User: The target is the bacterial UPF0235 protein ENO80_14580: MSQWYLKVRLTPRAGRNEVESWDGETLRVRVTAPPAEGQANKACRELLSKALDIPKSAIVLVQGAHSRDKVFRIEQGEPDIVGRFRRQ
The starting binder is a nanobody, numbered sequentially along its chain: QVQLQESGGGLVQAGDSLRLSCAASGRTDSLFYMGWFRQAPGKEREFVAGIILLDGVTHYADFVKGRFTISRDNVKNTVYLQMNSLKPEDTAVYYCAAGRTIPGTRPYDNPDYWGQGTQVTVSS

Structure prediction before any mutation:
Amino acid sequence: MSQWYLKVRLTPRAGRNEVESWDGETLRVRVTAPPAEGQANKACRELLSKALDIPKSAIVLVQGAHSRDKVFRIEQGEPDIVGRFRRQ
Amino acid sequence: QVQLQESGGGLVQAGDSLRLSCAASGRTDSLFYMGWFRQAPGKEREFVAGIILLDGVTHYADFVKGRFTISRDNVKNTVYLQMNSLKPEDTAVYYCAAGRTIPGTRPYDNPDYWGQGTQVTVSS
């Protein structure tokens, strides 16, 4: 199976765009974009695309469109979250 | 804590159909997926089919080849495995499994909860 799931806690209106931390269950992400009109969700998807080195089209928001707590389905790549974000 | 109870196993002939059920109880709102594994004597437990409870996406092992279908009843927290065109090679103990959200892992890799298993025996 090529897909995996990523739980995100998104903070909008932050001072910078960053993947902040991973606690073993939830990836904390900060974006400068406001929460309005899906802007923060779009910025989050773009940041994850860069961080995971996969196209945005492979990152699907499946829960939490109107919540800071979100679940994305990731449709390619390996789910090596520890290796990708531990170096922060 | 979640408890899983399988039912529907039994002895059938090759070519027959059988439907397994798995009822989940307890803190079922924390479940991310449910699925079925099987274990034949002397073999390792292997994935059969699964369903992601969040979005309804289903997955099947290659050996299923369209013969089995997983489905769910959202109201009862129950999943079913419809097994058609059964072969003697399908003889195994079938286990229901469930897992909570574990970000950054593939579904089904490390289920948190297991049922006790139900025997399926397919005679030639």
Where is the site?

Reply: It spans the target's N-terminus, strand residues including Y5, K7, W22, V62, V71 and R73, loop residues such as E25 and E78, and helical P79. All structures and outcomes here are model predictions, untested by experiment. Mutations are always in the nanobody, and each mutant is compared with the working design, the best so far.

User: What does D55→N do in CDR2?

Reply: D55 has no assignable contacts, since the starting design lacks a reliable pose. The mutant ranks worse. Its placement is also uncertain, so contacts cannot explain why.

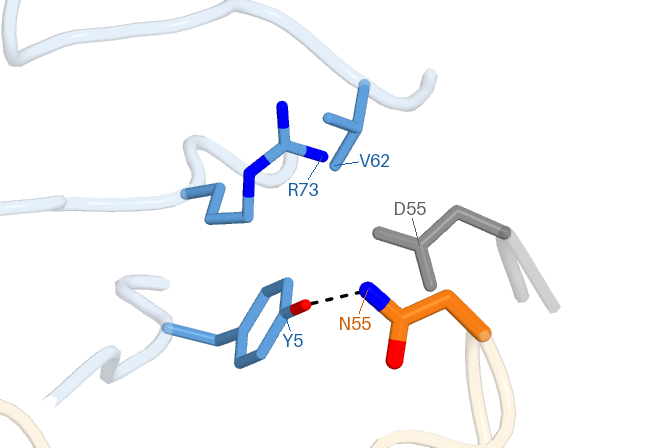
D55→N near target Y5, V62 and R73, with the old side chain gray, the new one orange and target residues blue. Only one of the repeated predictions is pictured each time, with dashes for its possible hydrogen bonds; some don't hold up in repeat predictions, and the text doesn't count them.

User: And I52→V, in the same loop?

Reply: I52 likewise has no known partners. This mutation is predicted to strengthen binding and enters the working design. A defined pose emerges with V52 against target Y5, perhaps because the shorter side chain lets CDR2 settle.

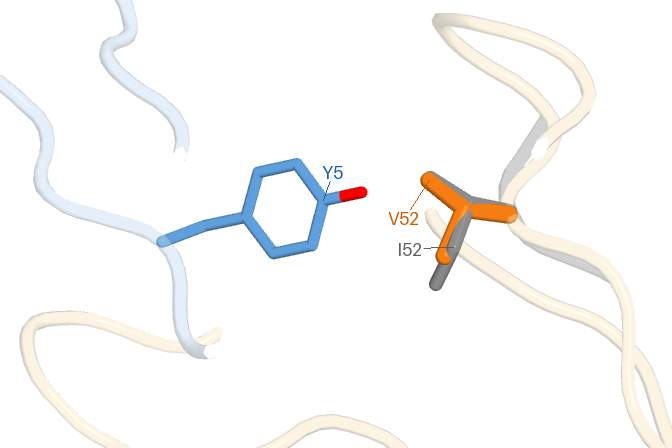
I52→V beside target Y5.

User: What about D55→S?

Reply: D55 now packs against and hydrogen-bonds to target Y5, and forms a salt bridge with R73. With serine, the modelled interaction gets much weaker. The pose becomes uncertain, plausibly because a short, neutral side chain cannot replace that charge pair.

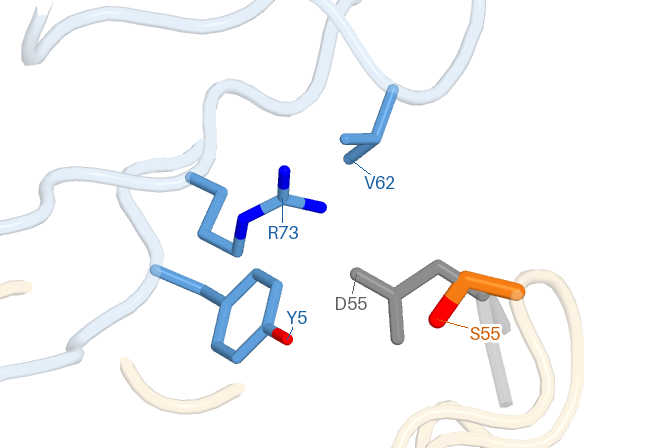
D55→S with target Y5, V62 and R73.

User: How does F32→N fare in CDR1?

Reply: F32 rests against target Y5. The mutant ranks worse and has no dependable pose. Asparagine probably gives up the ring's packing without supplying anything in return.

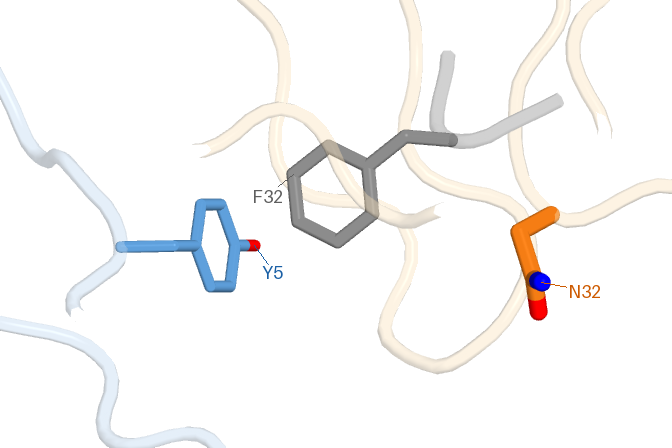
F32→N near target Y5.

User: What happens with L54→Q?

Reply: L54, in CDR2, lies against target V62, Q63 and V71. Glutamine is predicted to diminish binding sharply. No clear pose remains; a polar amide likely suits this valine-rich patch poorly.

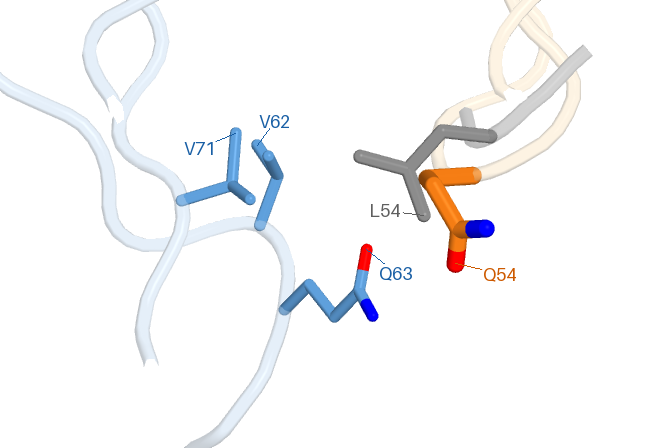
L54→Q with target V62, Q63 and V71.

User: And D55→P together with Y108→F?

Reply: D55 holds target Y5 and R73, while Y108 in CDR3 contacts M1. The modelled interface deteriorates greatly, leaving no trustworthy pose. Proline removes the charge and constrains the backbone, a likely cause, though the mutations are not separated.

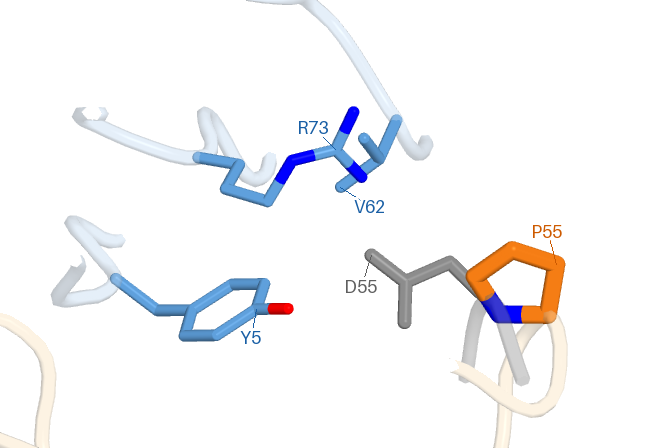
D55→P overlaid on the earlier pose, with target Y5, V62 and R73.

User: Suppose D55→P comes with P107→A instead?

Reply: Both D55 and CDR3's P107 touch target Y5, and D55 also pairs with R73. This mutant ranks far worse. Its pose is unresolved, possibly because two supports for Y5 change at once.

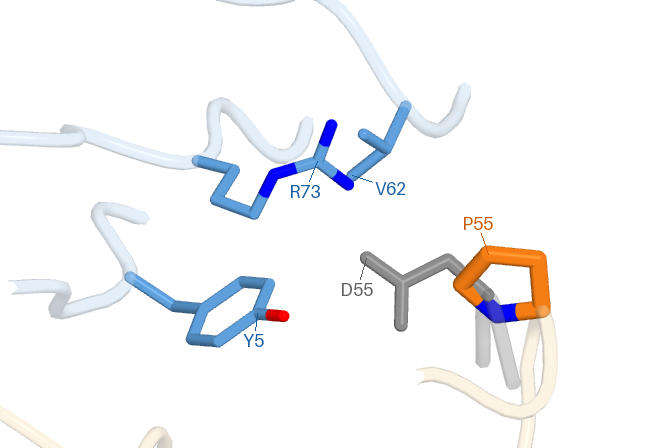
D55→P on the earlier pose, near target Y5, V62 and R73.

User: What about L54→W with D55→Q?

Reply: These neighbours cover target V62, Q63, V71, Y5 and R73. Predicted binding weakens greatly, and the nanobody cannot be placed reliably. Tryptophan may be too bulky, but losing the aspartate could suffice.

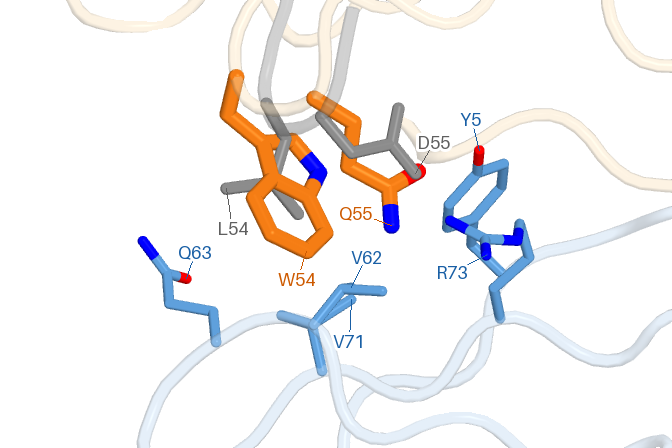
L54→W and D55→Q overlaid on the earlier pose, with target Y5, V62, Q63, V71 and R73.

User: What does G104→R do in CDR3?

Reply: G104 makes a backbone-to-backbone hydrogen bond with target Y5. The modelled interaction gets weaker, with no settled pose. This close approach may leave little room for a side chain.

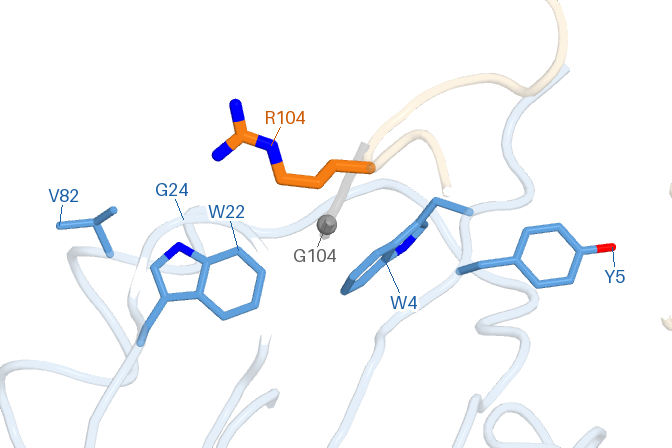
G104→R among target W4, Y5, W22, G24 and V82.

User: And D55→R with P103→I?

Reply: D55 pairs with target R73 and contacts Y5; CDR3's P103 only grazes Y5, W22, G24 and E25. The pair ranks far worse and loses a clear pose. Arginine facing R73 would be repelled, although isoleucine may contribute too.

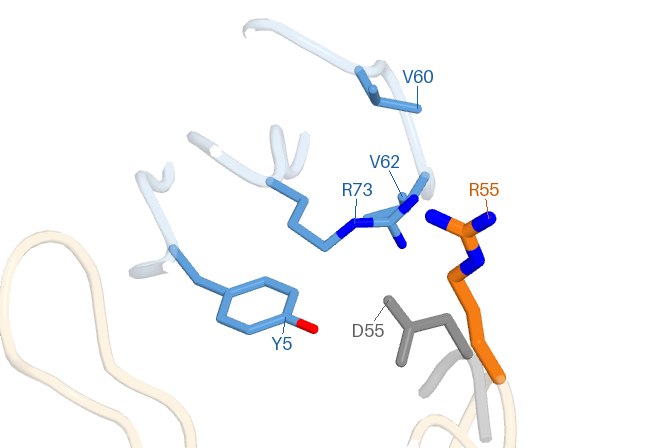
D55→R on the earlier pose, with target Y5, V60, V62 and R73.

User: How about T101→F with Y108→F, both in CDR3?

Reply: T101 has no consistent partner, and Y108 contacts target M1. Together they are predicted to boost binding greatly, and both join the working design. F101 packs against target Y5, K7 and V71, F108 keeps M1, and binder D55 gains V62. The added ring at 101 probably fills unused surface, though neither mutation is assessed alone.

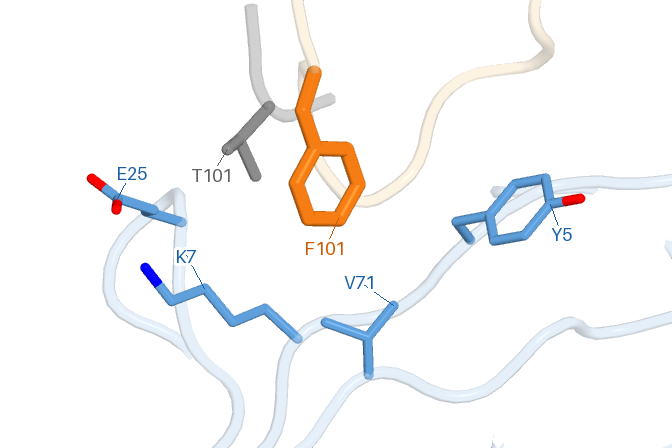
T101→F with target Y5, K7, E25 and V71.

User: What about V52→K?

Reply: V52 sits against target Y5. The modelled interface deteriorates severely, and the pose becomes doubtful. A long, charged side chain likely fits badly where even isoleucine does less well than valine.

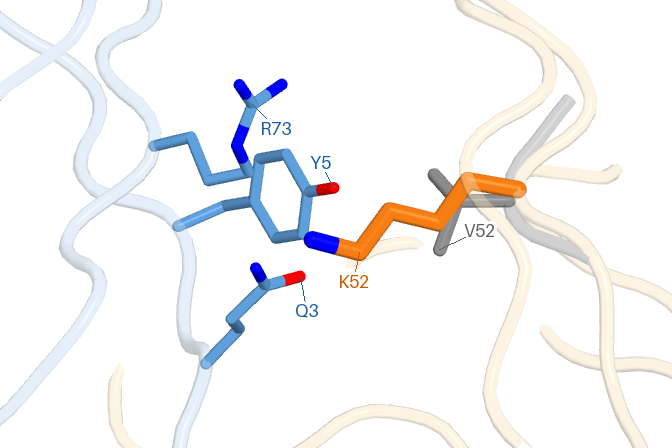
V52→K overlaid on the earlier pose, near target Q3, Y5 and R73.

User: And F32→E with I102→K?

Reply: F32 touches target Y5, while I102 in CDR3 has no lasting contact. This mutant ranks better and becomes the working design. E32 forms a salt bridge with target K7, and K102 lies against E25. Binder R100 pairs with E25, though it also nears the like-charged K7. Binder P103 trades K7 for W22, D55 leaves V62, and G104 loses its backbone bond. Better charge matching plausibly outweighs those losses.

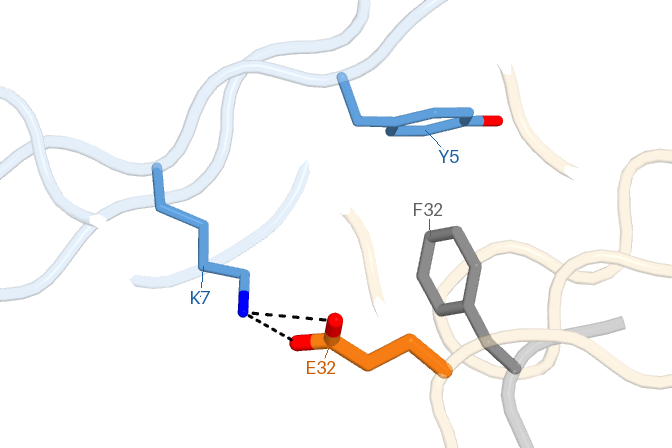
F32→E with target Y5 and K7.

User: What do F101→A and R106→N do?

Reply: F101 covers target Y5, K7 and V71. R106, also in CDR3, hydrogen-bonds to the backbone of target M1, S2 and G77, packs against S2 and P79, and pairs with E78. The modelled interaction gets far weaker. No reliable pose survives, presumably because two well-connected side chains are shortened together.

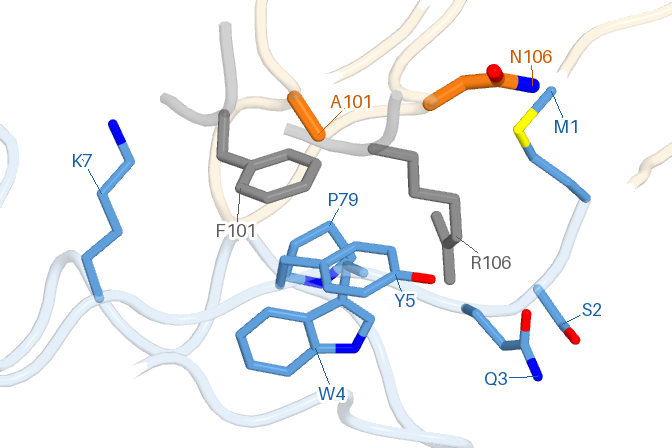
F101→A and R106→N on the earlier pose, with target M1, S2, Y5, K7 and P79.

User: And R106→A with P107→V?

Reply: R106 has that same network, and P107 contacts target M1 and Y5. The combination is predicted to weaken binding greatly. A106 merely brushes target M1, Q3 and P79, V107 skims Q3, and binder F101 loses V71. Without arginine's reach and proline's rigidity, the loop probably sits more loosely.

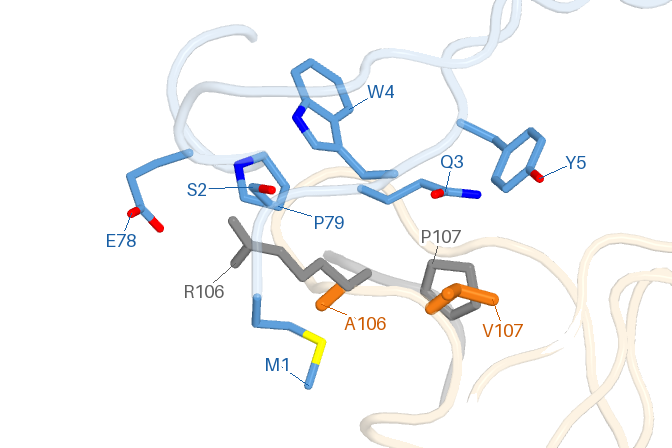
R106→A and P107→V near target M1, S2, Q3, Y5, E78 and P79.

User: What about G104→D with P107→G?

Reply: G104 now lightly touches target P79, D80 and V82, while P107 rests on M1 and Y5. The mutant ranks far worse, with no convincing pose. Aspartate may be crowded or repelled by D80, and glycine may make the loop too flexible.

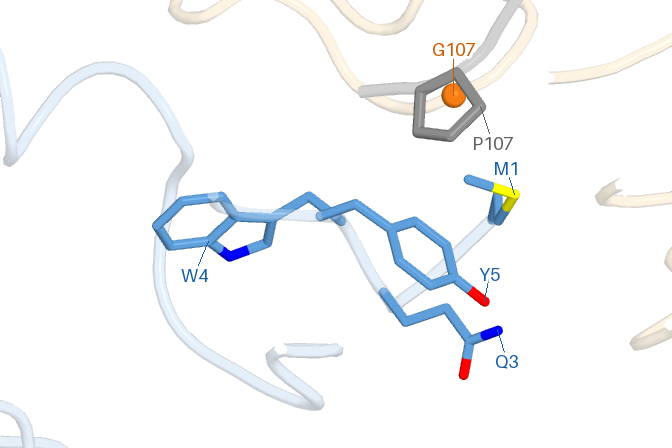
P107→G with target M1, Q3, W4 and Y5.

User: How does L54→V fare?

Reply: L54 contacts target V62, Q63 and V71. The modelled interface improves, so the working design takes valine. V54 keeps V62 and Q63 but releases V71. Binder D55 regains V62, and E32 packs against K7 while nearing the like-charged E25. A smaller hydrophobic group may let CDR2 sit closer.

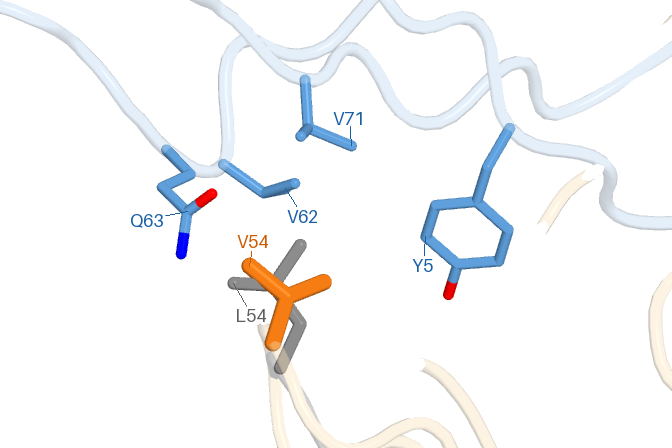
L54→V with target Y5, V62, Q63 and V71.

User: And E32→Y with F101→I?

Reply: E32 pairs with target K7; F101 packs against Y5, K7 and V71, and its backbone hydrogen-bonds to K7. Predicted binding diminishes. Y32 touches K7 and V71, I101 retains the packing partners, and binder V54 gains Y5, but K102 leaves E25. Losing the salt bridge and hydrogen bond to K7 likely outweighs the new packing.

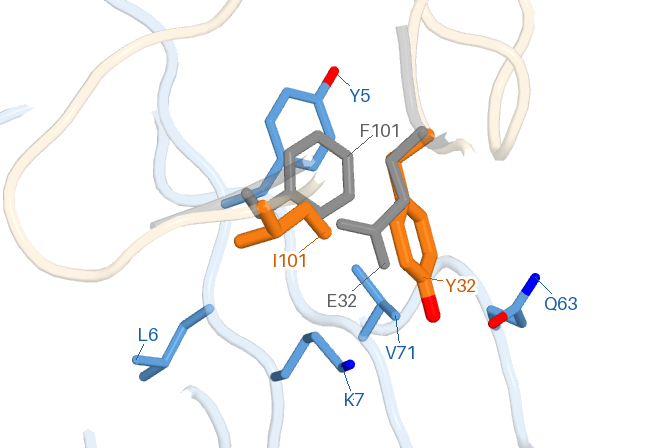
E32→Y and F101→I with target Y5, L6, K7, Q63 and V71.

User: What about E32→D with P111→F?

Reply: E32 packs and pairs with target K7, while P111 in CDR3 has no regular contact. The mutant ranks about the same, so the working design stands. D32 keeps the salt bridge and F111 finds no steady partner. Binder R106 gains W4 but loses its M1 hydrogen bond, and K102 leaves E25. Charge seems to matter more than length at 32.

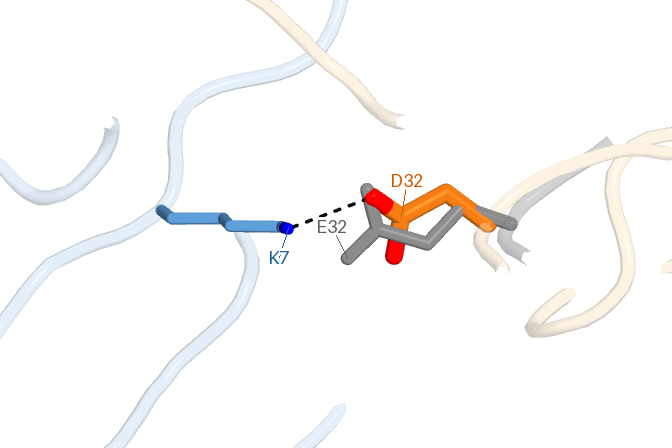
E32→D beside target K7.

User: Which design is best overall, and what does this target want?

Reply: The best carries F32→E, I52→V, L54→V, T101→F, I102→K and Y108→F. It ranks far better than the start, and its interface is predicted with confidence: QVQLQESGGGLVQAGDSLRLSCAASGRTDSLEYMGWFRQAPGKEREFVAGIVLVDGVTHYADFVKGRFTISRDNVKNTVYLQMNSLKPEDTAVYYCAAGRFKPGTRPFDNPDYWGQGTQVTVSS

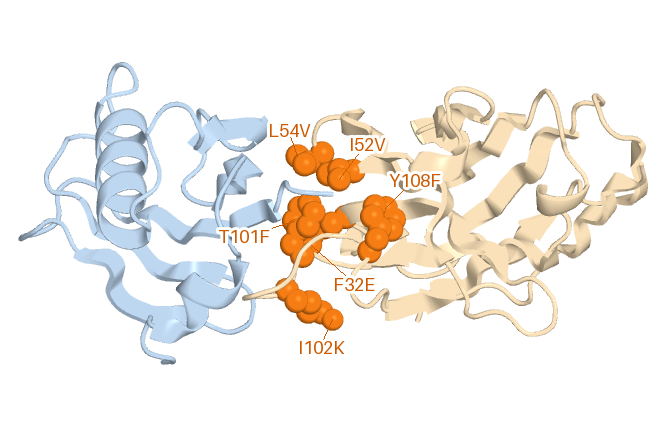
The final complex, with the target pale blue, the binder pale orange and side chains differing from the start as orange spheres.

The predictions favor surrounding target Y5 with compact valine at binder position 52, phenylalanine at 101 and proline at 107, with valine at 54 against target V62 and F108 against M1. They also favor matched charges: binder D55 for target R73, an acid at 32 for K7, R100 and K102 near E25, and R106 for E78 and the nearby backbone. The evidence at 101, 102 and 106 to 108 comes from paired mutations, and R100 is supported only by its contacts.

They disfavor replacing D55, putting long polar or charged side chains at 52 or 54, adding a charged side chain at G104, and stripping back F101, R106 or P107.